# Substitutions in a minibinder against a protein-glutamate O-methyltransferase

Target, protein-glutamate O-methyltransferase from Candidatus Kryptonia: MRKLFVMTSQFTNRTSSSDVVLRDDEFFELRGFILRVSGIFFPDSKRYFIESRLKKRVEQLGLSSFREYIDFLRFSPYRGKELDILFGLITVNETYFFRDELQLKAIEENILPELINSKPRNGFRRLRIWSAGCSTGEEPYTIAMIFLEKIQPKFPDVVVEIIGTDINGSVLEVAKIGVYGNYSVRFVPENYLSRFFEIKGDKFYLRDEVKRLVRFERVNLVDKFQMLGMKGFDLVLLRNVLIYFDEGARREVVSLIYDSLNRGGYLMVGYSESLRNVTKAFKVVYFEKAVAYKKE

Starting binder, 77 residues: MSNLTREEFEEKHDRLSDLLTWSDDPDDFAEIESLLEQLEEYFEDRDRANWDEDLLISYYQVASMQQEFEQRLAARQ

The site consisted largely of target loops and was rich in aromatic residues. Binder helix 3 ran from target Val284 and Tyr286, across Tyr271, to Tyr96 and Phe187, while binder helix 1 met target Arg276, Ile243 and Tyr244. All structures and effects on binding were computed, and none was tested experimentally. Each step modified the baseline, meaning the best design up to that point, and was compared with it.

## 1. E53L/E68V

In binder helix 3, Glu53 lay against target Val284 and hydrogen-bonded to Tyr286, while Glu68 hydrogen-bonded to target Tyr96 and touched Tyr271. E53L/E68V was predicted to reduce affinity greatly relative to the baseline and was dropped. The binder could no longer be placed reliably. Neither aliphatic side chain can form hydrogen bonds, a plausible cause, although the two effects were not separated.

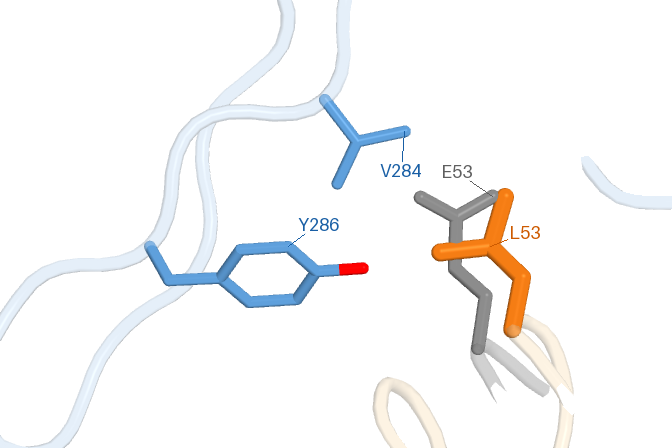
E53L beside target Val284 and Tyr286, with the old side chain in gray, the new in orange and target residues in blue. Here and below, any dashes link polar atoms that lie close in one sampled model; the text counts only contacts that most of the models share.

## 2. Y60E

Binder Tyr60, in helix 3, rested against target Tyr286, Lys289, Ala290 and Val291 and hydrogen-bonded to the Phe287 backbone. With Y60E, predicted affinity worsened, so tyrosine stayed. No dependable binding geometry emerged. A smaller, charged side chain was probably a poor replacement for a ring covering this largely nonpolar patch.

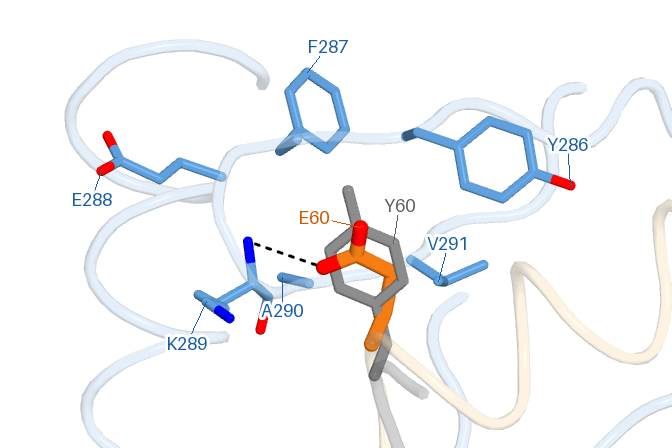
Y60E with the target segment from Tyr286 to Val291.

## 3. L56R/S64E

On binder helix 3, Leu56 contacted target Tyr286, and Ser64 contacted target Tyr271. Computed binding stayed about level with L56R/S64E, and the baseline was kept. Arg56 still met Tyr286, Glu64 reached target Leu102 as well as Tyr271, and binder Thr21 gained a hydrogen bond to target Ser272. The methylene groups of the new side chains may have preserved packing while leaving their charges exposed.

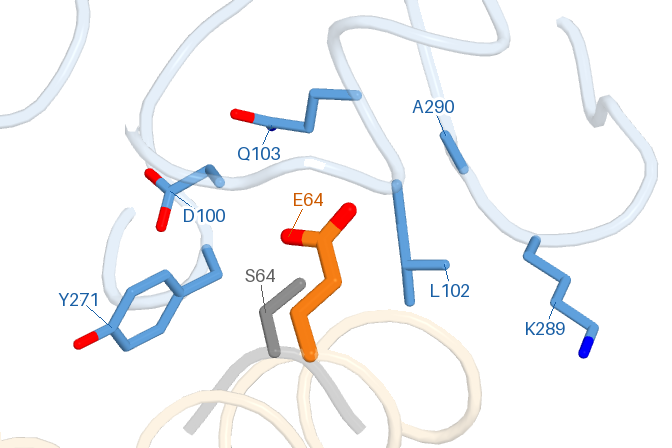
S64E near target Asp100, Leu102, Tyr271 and Lys289.

## 4. L20W/S64K

Binder Leu20, in helix 1, only grazed target Tyr271, the residue against which binder Ser64 lay. According to the model, L20W/S64K probably impaired recognition of the target, and it was set aside. The resulting complex was too uncertain to assign contacts. Tryptophan may have crowded the interface, or lysine may have suited its surroundings poorly.

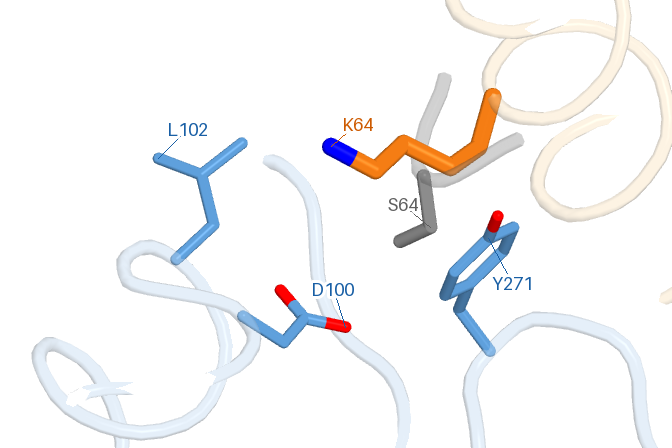
S64K near target Asp100, Leu102 and Tyr271.

## 5. Y60H/E68D

Both substitutions shortened helix 3 side chains: Tyr60 covered the patch around target Tyr286, and Glu68 reached target Tyr96 and Tyr271. Y60H/E68D was predicted to lower affinity and was not retained. The binder had no well-defined placement. Although both changes were fairly conservative, histidine offers less packing surface and aspartate less reach, and either could have mattered.

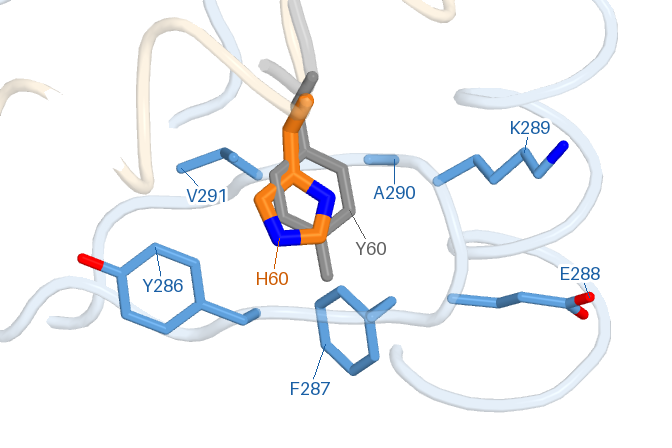
Y60H with target residues Tyr286 through Val291.

## 6. I57W

Binder Ile57, in helix 3, sat against the target strand residues Val284 and Tyr286. Modelled affinity worsened with I57W, leaving the baseline unchanged. No reliable arrangement of the chains was found. The indole was probably too bulky for a space that accommodated isoleucine, despite also being hydrophobic.

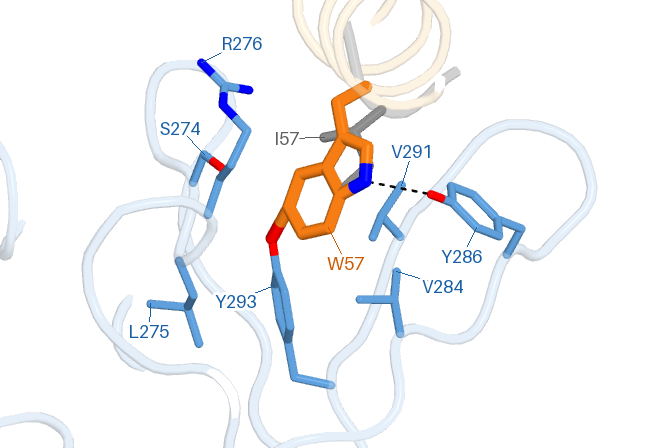
I57W among target Arg276, Val284, Tyr286 and Tyr293.

## 7. L20K

This step changed only binder Leu20, which made marginal contact with target Tyr271. Predicted binding fell sharply with L20K, and leucine was kept. The model could not settle on a bound position. So light an original contact did not explain the loss; lysine may have brought charge into a sheltered space or disturbed the binder's own packing.

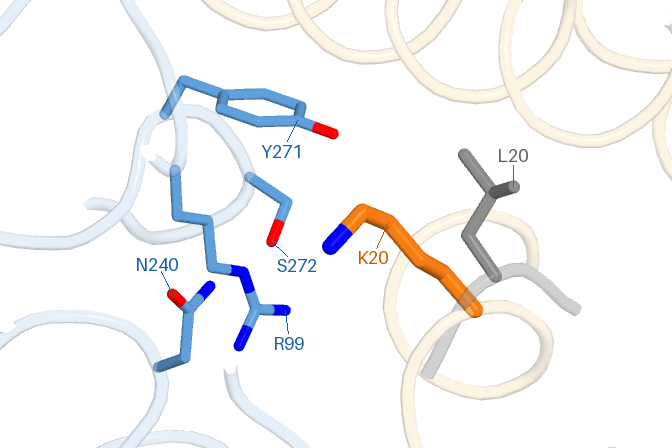
L20K near target Arg99, Asn240, Tyr271 and Ser272.

## 8. L56P/E68L

In binder helix 3, Leu56 touched target Tyr286, and Glu68 engaged target Tyr96 and Tyr271. In the model, L56P/E68L probably weakened recognition, and the pair was discarded. No trustworthy contacts could be assigned. Proline tends to disrupt helices, and leucine cannot replace the hydrogen bond to Tyr96, so either might have been responsible.

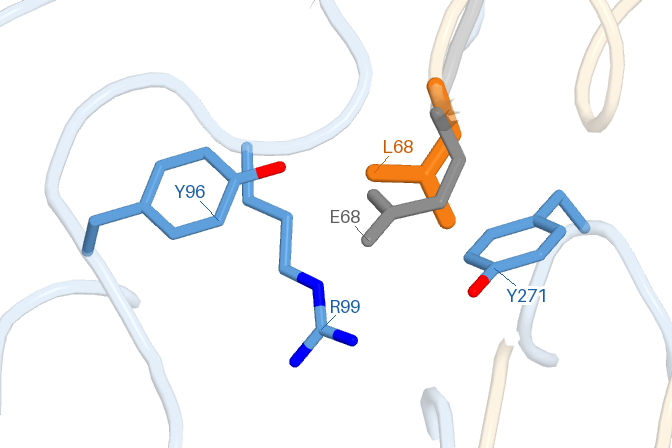
E68L beside target Tyr96, Arg99 and Tyr271.

## 9. H13F/S17A

In binder helix 1, His13 had no consistent target contact, and Ser17 just brushed target Ser272. H13F/S17A was predicted to enhance affinity and became the baseline. Ala17 settled against Ser272, Phe13 lightly touched target Tyr271, and binder Gln61 gained a hydrogen bond to the Tyr271 backbone. Alanine favors helices and both new residues are less polar, which may have seated the binder better, but neither could be credited alone.

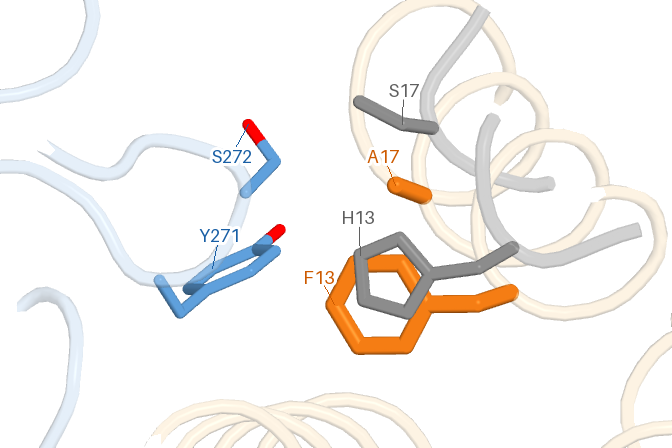
H13F and S17A with target Tyr271 and Ser272.

## 10. E10Q/L20P

In helix 1 of the new baseline, Glu10 formed a salt bridge with target Arg276, and Leu20 now rested on target Tyr271. Expected affinity worsened with E10Q/L20P, which was dropped. Gln10 scarcely reached Arg276, and Pro20 had no stable target contact. Binder Ala17 and Trp22 lost their respective contacts with target Ser272 and Tyr244, although binder Glu68 gained a hydrogen bond to Tyr271. Losses on both sides of the proline suggested a distorted helix.

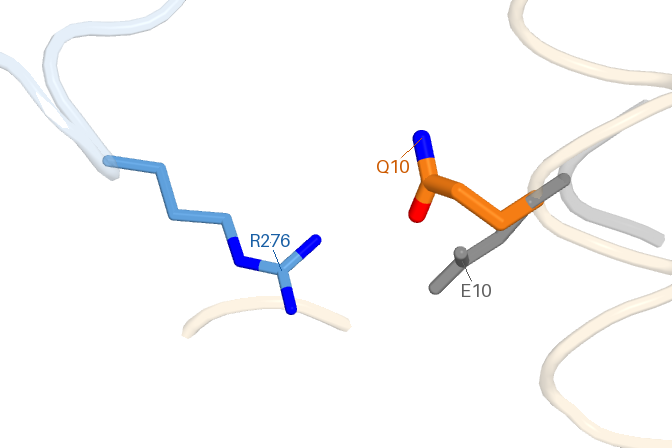
E10Q beside target Arg276.

## 11. E10L/L20A

Binder Glu10 and Leu20, the partners of target Arg276 and Tyr271, were next replaced by leucine and alanine. Computed binding went down with E10L/L20A, and the baseline stood. Leu10 made no persistent target contact, and Ala20 only skimmed Tyr271. Because alanine suits a helix, lost side-chain bulk or the missing salt bridge seemed likelier causes than backbone distortion.

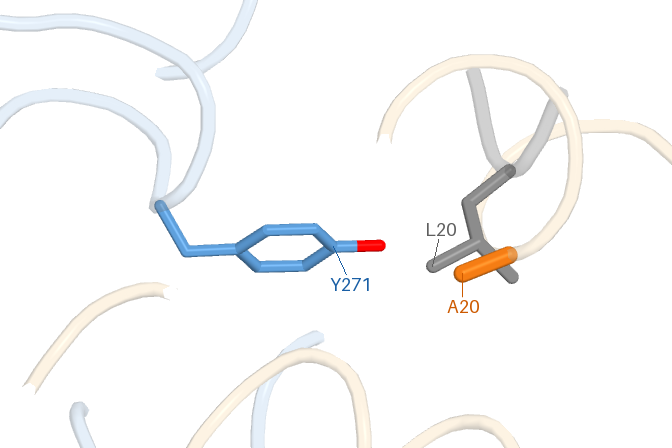
L20A beside target Tyr271.

## 12. E53L/Q61L

In binder helix 3, Glu53 contacted target Val284 and Tyr286, while Gln61 lay against target Tyr271 and hydrogen-bonded to the backbone of Tyr271 and Glu273. The model indicated that E53L/Q61L probably impaired recognition severely, so it was not adopted. The bound orientation became uncertain. Leucine may have left the target's polar groups without partners. Both variants containing E53L fared very poorly, but neither isolated it.

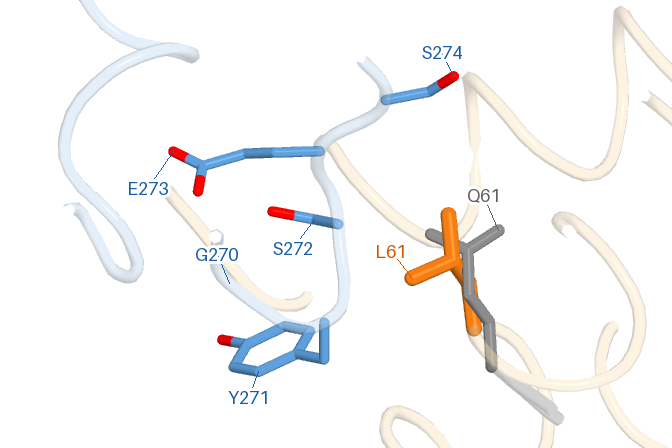
Q61L with the target loop from Gly270 to Ser274.

## 13. Q61R

Here binder Gln61, bonded to the backbone of target Tyr271 and Glu273, was changed alone. Q61R was predicted to reduce affinity, and glutamine remained. Arg61 kept those bonds, added one to the target Ser272 backbone and lay against Tyr271, Glu273 and Ser274. Binder Asp18 gained a salt bridge to target Lys46 and binder Gln67 met target Glu101, while binder Leu20 lost its packing against Tyr271. These contacts did not readily explain the decline; confining a large charged group may have cost more than it returned.

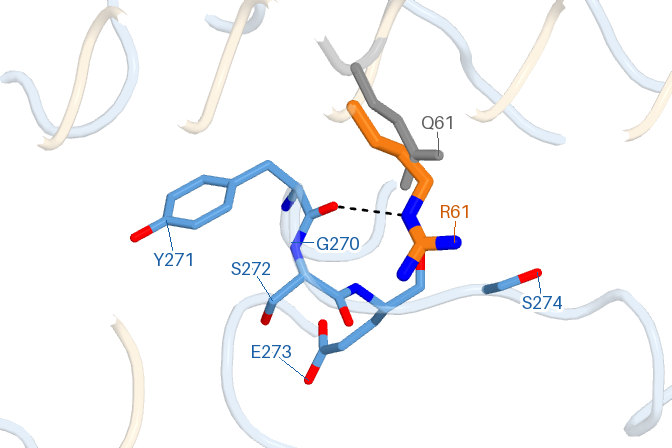
Q61R with target residues Gly270 through Ser274.

## 14. E10D/T21I

In binder helix 1, Glu10 paired with target Arg276, and Thr21 made only glancing contact with target Ile243 and Ser272. Predicted affinity improved with E10D/T21I, and both substitutions were carried forward. Ile21 packed against target Ile243 and Tyr271, whereas Asp10 had no lasting target contact and binder Leu20 no longer rested on Tyr271. The added nonpolar packing was a plausible, though not isolated, explanation. The position 10 salt bridge appeared dispensable here, hinting that position 20 mattered in steps 10 and 11.

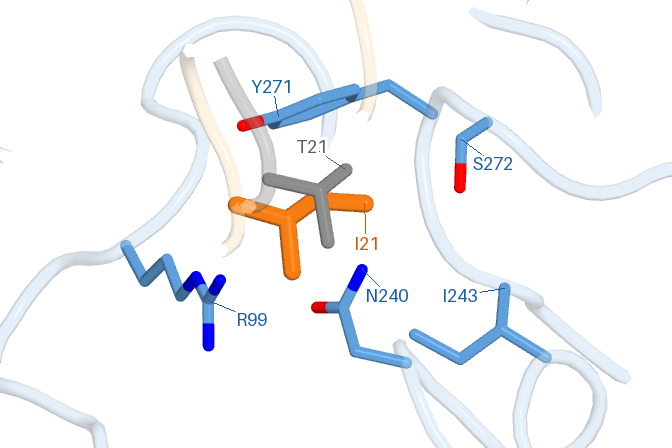
T21I near target Ile243, Tyr271 and Ser272.

## 15. Q71R

Binder Gln71, late in helix 3, lay against target Phe187. Modelled binding went up with Q71R, which joined the baseline. Arg71 retained that contact, touched target Glu101 and hydrogen-bonded to the Phe98 backbone. Binder Trp22 gained contact with target Ile243, and binder Glu68 bonded to the backbone of target Asp100, although this brought two negative charges close. Arginine's reach and positive charge probably suited this acidic region.

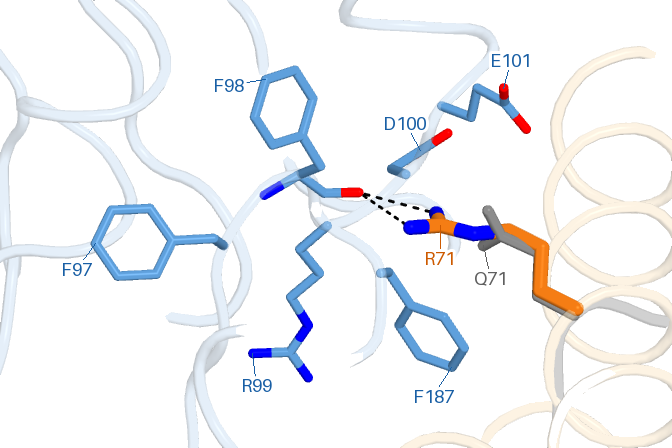
Q71R among target Phe98, Asp100, Glu101 and Phe187.

## 16. Y60A/R71Q

Binder Tyr60 covered target Tyr286 and Lys289 through Val291, while binder Arg71 engaged target Phe98, Glu101 and Phe187. By the model's estimate, Y60A/R71Q probably impaired recognition greatly, and it was rejected. Ala60 retained only Lys289 and Ala290; Gln71 touched Phe187 and hydrogen-bonded to target Tyr96. Binder Ile21, Trp22 and Ile57 lost packing contacts, despite new interactions from binder Trp22, Ala63 and Gln67. Removing the ring likely compounded the reversal of step 15.

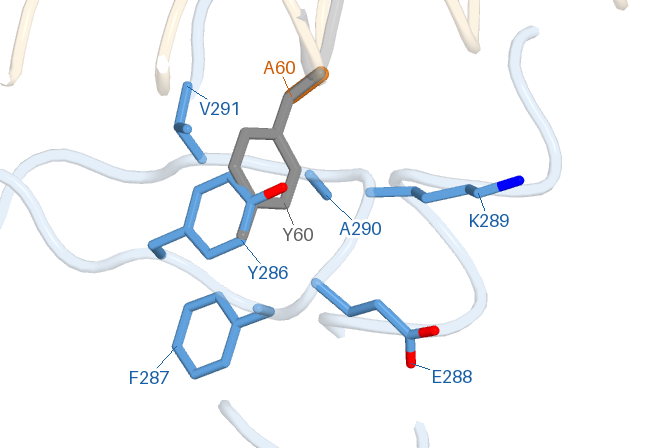
Y60A with the target segment from Tyr286 to Val291.

## Final design and the target's preferences

The best design came from step 15 and carried E10D/H13F/S17A/T21I/Q71R. It ranked far above the start in predicted binding, with a confidently modelled interface.

Final sequence: MSNLTREEFDEKFDRLADLLIWSDDPDDFAEIESLLEQLEEYFEDRDRANWDEDLLISYYQVASMQQEFERRLAARQ

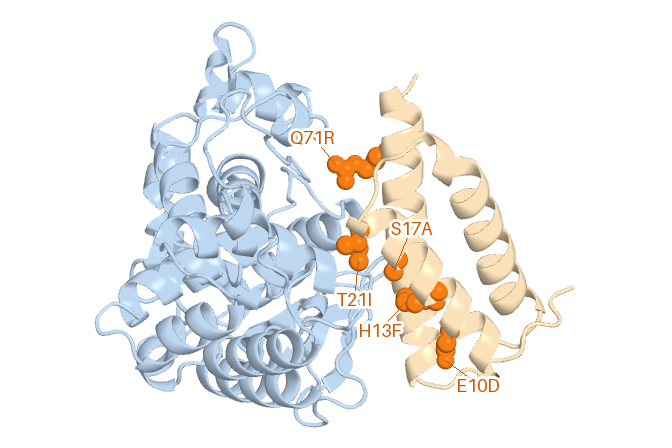
The final complex, with the target in pale blue, the binder in pale orange and side chains differing from the start as orange spheres.

On binder helix 3, the predictions favored tyrosine at 60 and a moderately sized aliphatic residue at 57 for the patch around target Tyr286. They also favored neutral glutamine at 61 for the backbone of target Tyr271 and Glu273, and arginine at 71 near target Phe98 and Glu101. Paired substitutions supported keeping hydrogen-bonding glutamates at 53 and 68, while 56 and 64 tolerated arginine and glutamate together.

On binder helix 1, the predictions favored a nonpolar set of Phe13, Ala17, Leu20 and Ile21 near target Ile243, Tyr271 and Ser272, with no need for a salt bridge from position 10. Binder Trp22, Asp54 and Met65 also contacted the target but were never varied.

The predictions disfavored lysine at 20, tryptophan at 57, glutamate at 60 and arginine at 61. On the weaker evidence of paired changes, they also argued against smaller residues at 60 and proline within either contacting helix.